Changing a minibinder against a Dictyobacter methyltransferase domain protein

The target was a Dictyobacter protein containing an RNA 2-O ribose methyltransferase substrate binding domain, and the sequence used may represent just one domain of it. The binding site combined helices, loops and a strand, with nonpolar side chains lying among charged and polar ones.

Target sequence: MEKQHHTQTEQHQRFSGFSDTIITHRTNPKIKQIRALLKSSERERTGLALVEGLRLVTEALRSPQRVRHLLVAPELLRSLHGQALLQEQRQKRLPCLYVSSEVFQSFSRKDNPQGIIVETHQRPDRRLHLKAEQPIVSGCGHK

Starting minibinder, 74 residues: QSEAKAAALFRFRMMMLASKIGTPPARRLYREFMRVASRFEASSDPEERRRLLAELERILAEMERMYEEAKRRQ

Predicted structure:
């Protein structure tokens, strides 16, 4: 006889229609994919990049159609600005992934991360008729 | 500090619950929670921080009860 293993966490997920689960394992396949983006060859292969830090994430979110996921470590997101940004993007239905501080640190480039990263598509090839007004890829800056 | 991590997780859960309930009472409770959370972040007194953390947990429990009531009314 199985206990109700899905009581608290799954109950919230059912009503929201999206996952509120915090990913705690570094071996999670999605986390492995994210961590692989620290390598330039993987960014080139996939066309994806990671943008870290409140300032750069705010800039990247001006082009929400390029954002694949907003990655958040709730334990690390202590800034009121960062929390307001997260709330705004959730209201806009941006896809969000939530991770433990340990998992976040496995793909962060900062010693004291702010708990927020954007996984985003990079700019298309410039030789097309597109203008170069779209931002380019991962930054190392953060506040 | 484990207290700072706990407070951050309480804030996250409050945000998620308030969004799901979506009523004026839930938004008011969320604002009350955030006022207490701001005082927690501004305090360097260990005893005050422990009291504020306990208050955050109490308000979260109240929001969770509100959520369960809202589910029964759907």
């Amino acid at each position: 006889m199985e206990k109700q293993h899905h009581t608290q966490t799954e109950q919230h997920q059912r009503f929201s229609g999206f996952s509120d689960t915090i990913i705690t394992h570094r071996t999670n396949p999605k986390i492995k994919q994210i961590r692989a983006l620290l390598k330039s060859s993987e960014r080139e292969r996939t066309g994806l990049a990671l943008v870290e830090g409140l300032r750069l994430v705010t800039e990247a979110l001006r082009s929400p159609q390029r954002v694949r996921h907003l990655l958040v470590a709730p334990e690390l997101l202590r800034s009121l600005h960062g929390q307001a940004l997260l709330q705004e993007q959730r209201q806009k239905r941006l896809p969000c992934l939530y991770v433990s501080s340990e998992v976040f640190q496995s793909f962060s480039r900062k010693d004291n991360p702010q708990g927020i990263i954007v996984e985003t598509h990079q700019r298309p090839d410039r030789r097309l008729h597109l203008k170069a007004e779209q931002p380019i890829v991962s930054g190392c800056g953060h506040k | 500090q484990s207290e700072a991590k706990a407070a951050a997780l309480f804030r996250f859960r409050m945000m998620m619950l308030a969004s799901k309930i979506g009523t004026p009472p839930a938004r008011r409770l969320y604002r009350e929670f955030m006022r207490v959370a701001s005082r927690f972040e501004a305090s360097s007194d260990p005893e005050e921080r422990r009291r504020l953390l306990a208050e955050l947990e109490r308000i979260l429990a109240e929001m969770e009860r509100m959520y369960e009531e809202a589910k029964r009314r759907q």

All structures and shifts in binding described here were predicted by computation, and none was observed experimentally.

The starting binder met the target through its first helix. Its Lys5, Ala8 and Leu9 lay against target Glu75, Phe12 against target Pro74 and Tyr98, and Arg13 against target His12. Farther along, binder Met15 contacted target Leu86, Gln87 and Arg90, Met16 contacted target Asp20, Arg90 and Tyr98, and Lys20 formed a salt bridge with target Asp20. Each mutant was made from the best binder so far, called the reference, and compared with it.

The first mutant, M15T+M16A+S38L, scored below the starting design. Both interface methionines had been shortened, while Ser38 in the second helix, which had grazed target Leu80, became bulkier. The binder could no longer be placed reliably. Threonine and alanine probably lacked the reach to cover the same surface as the methionines, although the three changes could not be judged separately.

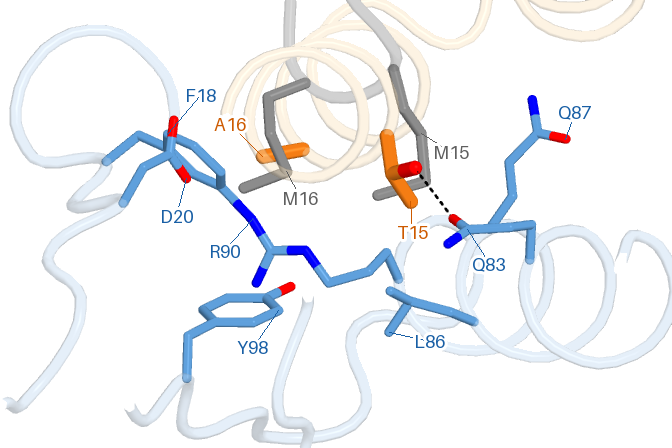
M15T+M16A near target Asp20, Leu86, Gln87, Arg90 and Tyr98, with old side chains in gray, new ones in orange and target residues in blue. The close-ups each come from a single predicted structure, whose polar contacts are dashed; only those that persist from model to model count as bonds in the text.

With K71S, predicted affinity was essentially unchanged. Neither lysine nor serine at this position in the third helix made a lasting contact with the target, which likely explained why removing the charge mattered so little. The change was not kept.

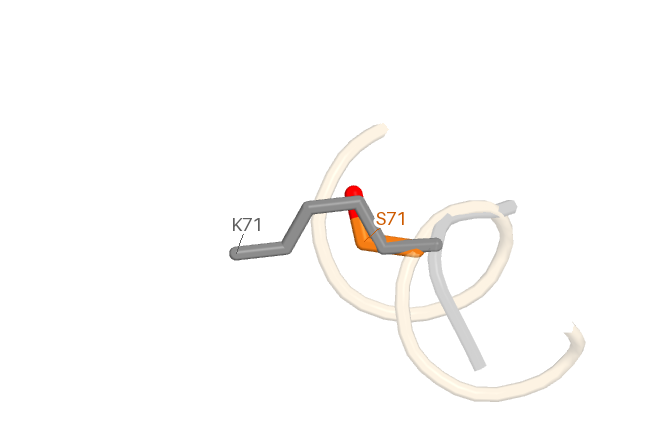
K71S, with the old binder laid onto the new pose and no target residue close enough to draw.

A4V+S19A+E41S gave a predicted loss. Binder Ala4 and Glu41, in the first and second helices, had brushed target Arg78, and Ser19 had just reached target Arg90. The mutant had no dependable bound arrangement. Removing polar groups near two arginines may have contributed, but such faint contacts did not clearly explain the result.

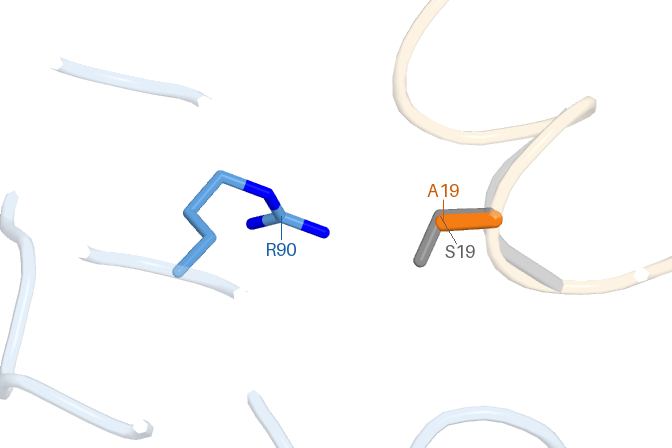
S19A beside target Arg90, with the mutant laid onto the earlier design's pose.

Predicted affinity decreased with K20Y. Binder Lys20 had paired its positive charge with target Asp20, and with tyrosine there the binder's placement became uncertain. A neutral aromatic ring cannot form that salt bridge, and its bulk may also have been hard to accommodate.

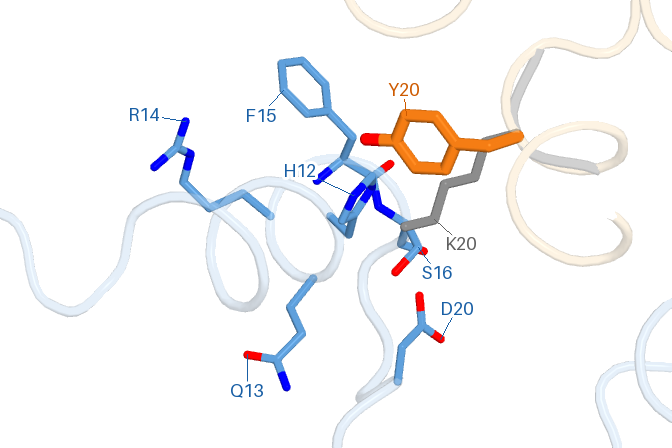
K20Y laid onto the earlier design's pose, near target His12, Phe15 and Asp20.

The mutant K5S+A8Y+R11Y was expected to be a weaker binder. Binder Lys5 and Ala8 had rested on target Glu75, while Arg11, a turn farther along the first helix, had lightly touched target Leu77, Arg78 and Gln83. No convincing complex emerged. A tyrosine in the space of a small alanine could have crowded the interface, though any of the changes might have been responsible.

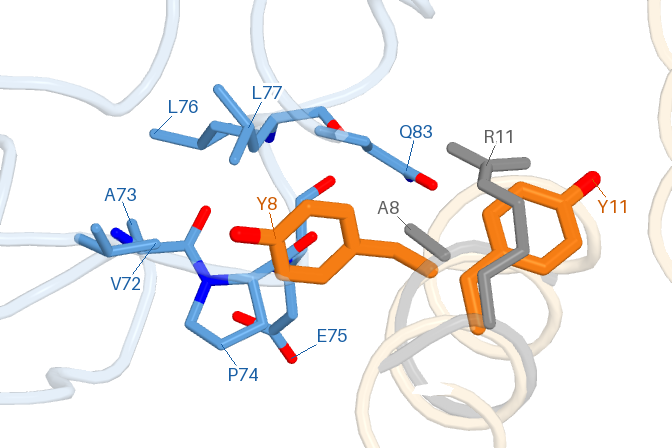
A8Y+R11Y laid onto the earlier design's pose, near target Pro74, Glu75, Leu77 and Gln83.

R11H produced a predicted gain. Where the long arginine had made only glancing contacts, histidine lay against target Gln83 and formed a hydrogen bond with it. Its compact ring can donate or accept such bonds, making it a plausible partner for a glutamine amide. The binder also shifted, bringing its Arg13 onto target Phe18 and taking its Met16 off target Asp20, so the benefit may not have been entirely local. This mutant became the reference.

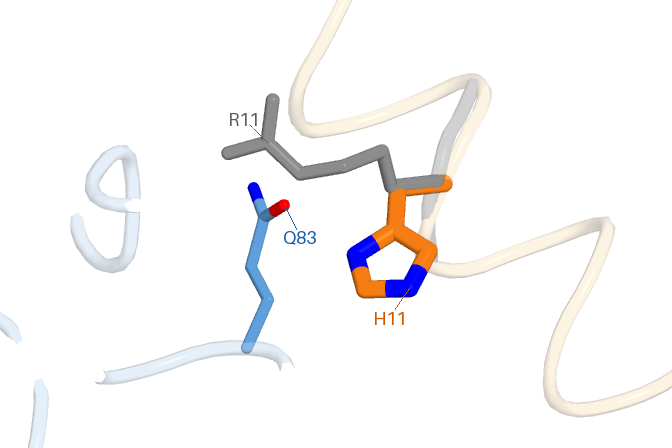
R11H beside target Gln83, with the old binder laid onto the new pose.

At the same position, H11L scored below the new reference. Leucine still leaned on target Gln83, but its side chain could not form a hydrogen bond. The binder moved again, restoring the contacts of its Met16 and Lys20 with target Asp20 and separating its Arg13 from target Phe18. Nonpolar contact alone apparently could not replace the polar ring or the placement that came with it. Binder His11 was retained.

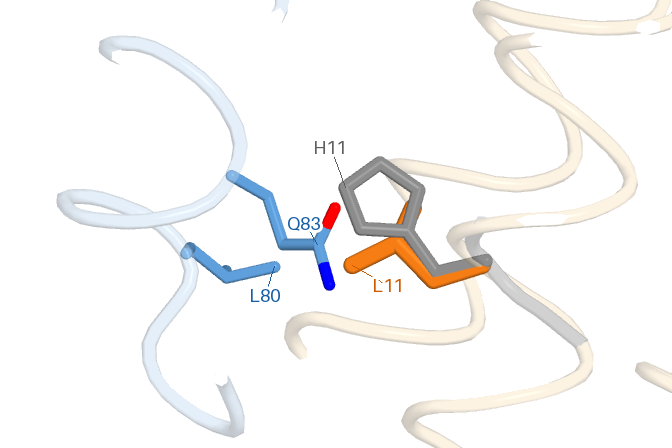
H11L near target Leu80 and Gln83, with the old binder laid onto the new pose.

Predicted affinity was far lower for F12L. In the reference, binder Phe12 sat among target Phe18, Ile22, Pro74 and Tyr98, a hydrophobic cluster well suited to a broad aromatic ring. With leucine, no trustworthy binding position was found. Because leucine is also hydrophobic, the result suggested that size and shape mattered here as well.

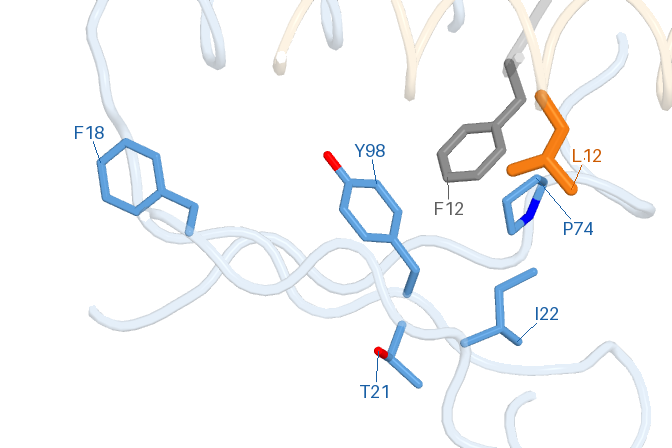
F12L among target Phe18, Thr21, Ile22, Pro74 and Tyr98.

M15R brought a large predicted loss. Binder Met15 had fitted against target Leu86 and Gln87, whereas the arginine mutant could not be positioned with confidence. Arginine is long and flexible like methionine, but it probably introduced an unfavorable positive charge beside the target's nonpolar Leu86 and positively charged Arg90.

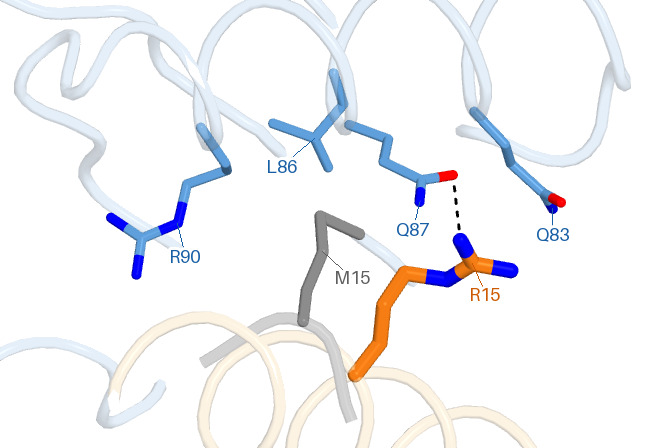
M15R near target Gln83, Leu86, Gln87 and Arg90.

The combination A4R+L9F+M16F scored far below the reference. Binder Ala4 had skimmed target Arg78, Leu9 had contacted target Glu75, and Met16 had lain against target Phe18, Arg90 and Tyr98. With all three enlarged, the bound arrangement was poorly defined. Crowding by the rigid rings and repulsion between arginines were both possible, and this mutant could not distinguish them.

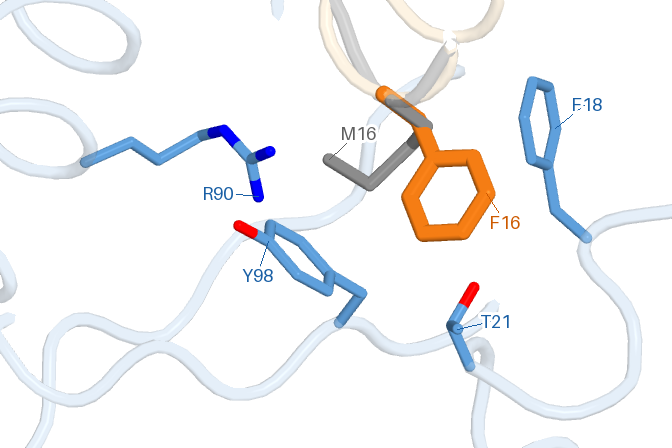
M16F laid onto the earlier design's pose, near target Phe18, Thr21, Arg90 and Tyr98.

Predicted affinity increased with S19E+R27Q+I59M. In the reference, binder Ser19 formed a hydrogen bond with target Arg90, and glutamate replaced this with a salt bridge. Binder positions 27 and 59, in the second and third helices, had no persistent target contact before or after. The binder shifted, losing the contacts of its Leu9 with target Glu75 and its Arg13 with target Phe18. The new charge pair offered a plausible explanation, but its effect was not isolated. All three changes passed into the reference.

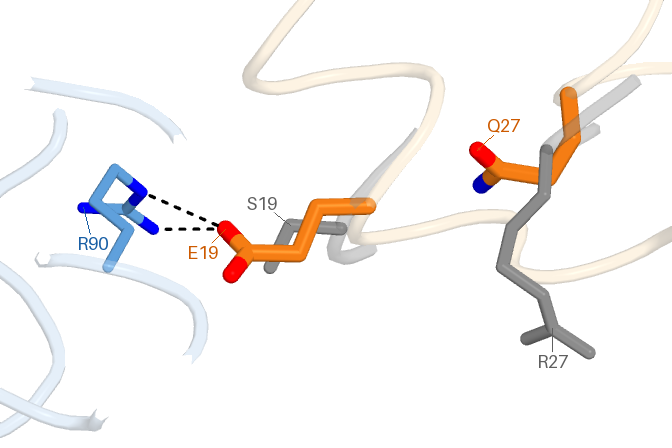
S19E+R27Q, shown with target Arg90.

F12R was expected to be a much weaker binder. The phenylalanine had been nestled against target Ile22, Pro74, Leu86 and Tyr98, and its replacement left no reliable complex. Burying a charged group among these residues would probably cost favorable interactions with water and return little.

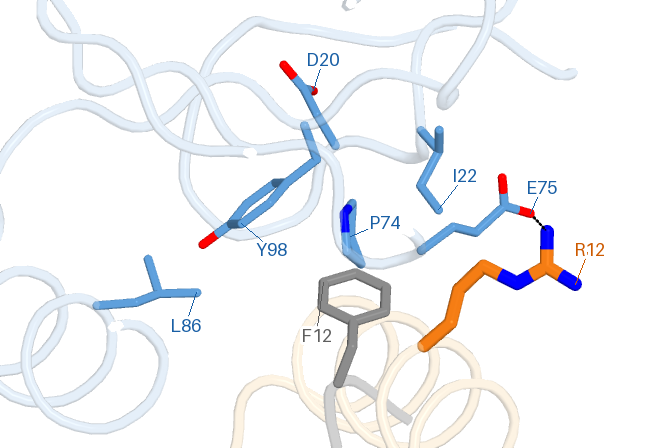
F12R near target Ile22, Pro74, Glu75, Leu86 and Tyr98.

For E19T, predicted affinity was much lower. The salt bridge from binder Glu19 to target Arg90 disappeared, and the short, neutral threonine scarcely reached the arginine. Since binder Gln27 and Met59 were still present, this single change supported an important role for the glutamate itself, most likely through its charge and length.

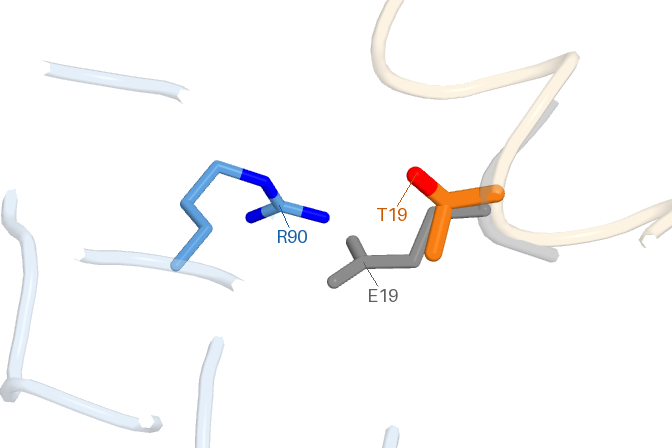
E19T beside target Arg90.

A18L scored above the reference and was carried forward. Alanine at this first-helix position had made no regular contact, and leucine only grazed target Gln87. Elsewhere, binder Leu9 gained contacts with target Pro74 and Glu75, and binder Met15 exchanged target Gln83 for Arg90. Binder Ala8 left target Glu75, and binder His11 lost its hydrogen bond to target Gln83. The larger side chain may have improved packing along the helix, but its own slight contact did not readily account for the gain.

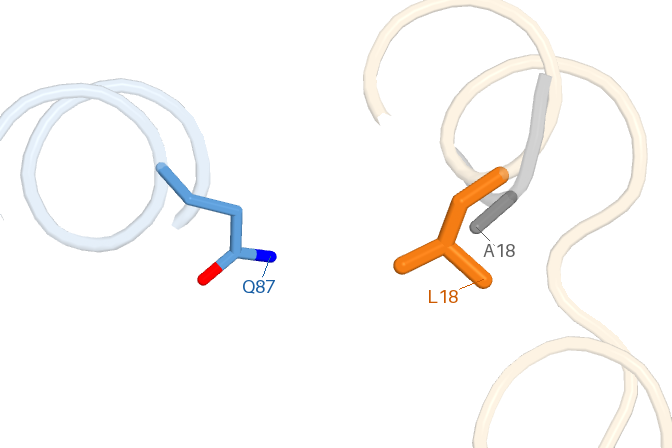
A18L beside target Gln87, with the old binder laid onto the new pose.

K5R scored about level with the reference. Binder Lys5 by now rested against target Arg78, whereas arginine contacted target Glu75. One long, positive side chain seemed to serve as well as the other despite the different partner, and the lysine stayed.

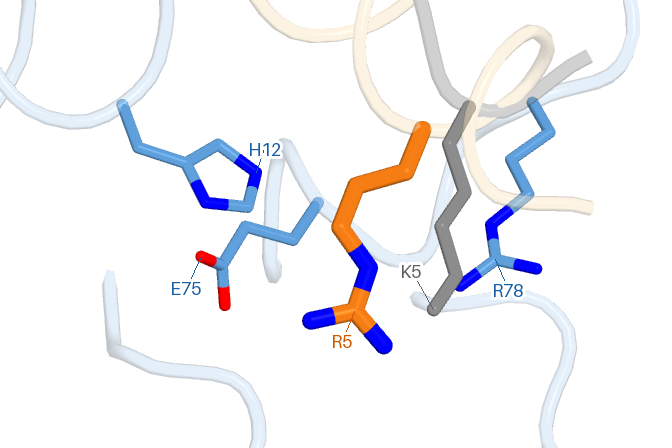
K5R near target His12, Glu75 and Arg78.

F12M+L17Q+E41D led to a large predicted loss. Binder Phe12 had contacted target Ile22, Pro74 and Tyr98, while binder Leu17 had no stable partner on the target. Binder Glu41 had lain against target Leu80 and formed a hydrogen bond with its backbone. The mutant's placement was unresolved. Loss of the ring fitted the earlier results at position 12, but the shorter aspartate might also have missed the backbone, so no single change could be blamed.

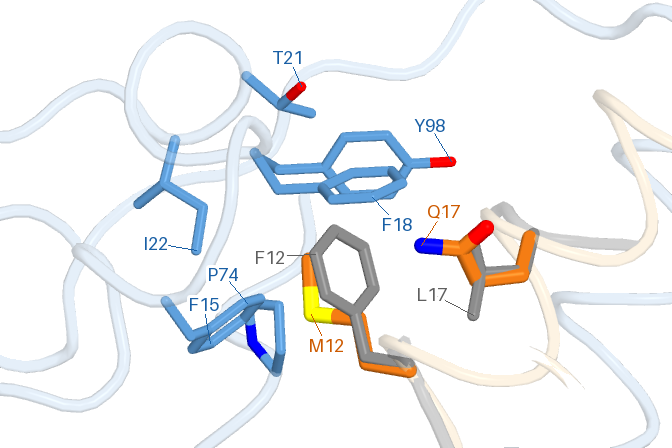
F12M+L17Q laid onto the earlier design's pose, near target Phe18, Ile22, Pro74 and Tyr98.

The best design overall carried R11H+A18L+S19E+R27Q+I59M. Its predicted affinity was far higher than that of the starting binder, and its interface was modelled with confidence.

Final sequence: QSEAKAAALFHFRMMMLLEKIGTPPAQRLYREFMRVASRFEASSDPEERRRLLAELERMLAEMERMYEEAKRRQ

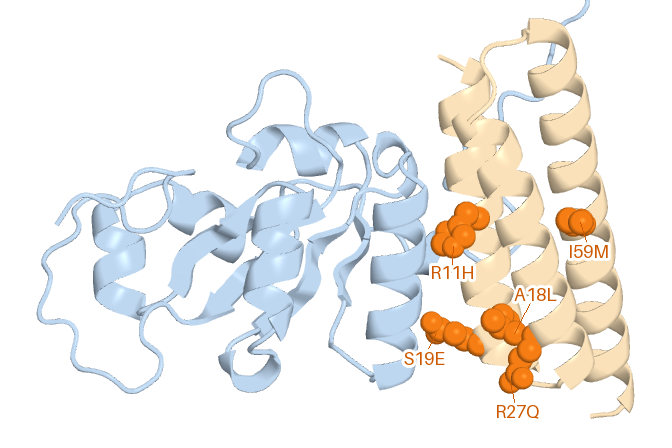
The whole final complex, with the target in pale blue, the binder in pale orange and side chains that differ from the start as orange spheres.

Taken together, the predictions favored a first helix with three main features: an aromatic Phe12 against target Ile22, Pro74 and Tyr98, a flexible, uncharged Met15 across target Leu86, Gln87 and Arg90, and an acidic Glu19 paired with target Arg90. At binder position 11, beside target Gln83, they preferred histidine to arginine or leucine, although its hydrogen bond did not persist. At position 18 they preferred leucine to alanine. The second helix supplied further contacts that were not tested individually, with Tyr30 on target Gln87, Met34 on target Leu80 and Ala84, and Glu41 at the backbone of target Leu80.

The predictions argued most strongly against replacing the ring at binder position 12, putting a positive charge at 15, or trading the acid at 19 for a short, neutral side chain. They also disfavored tyrosine at 20 and the combinations that placed several bulky residues along the binding face of the first helix.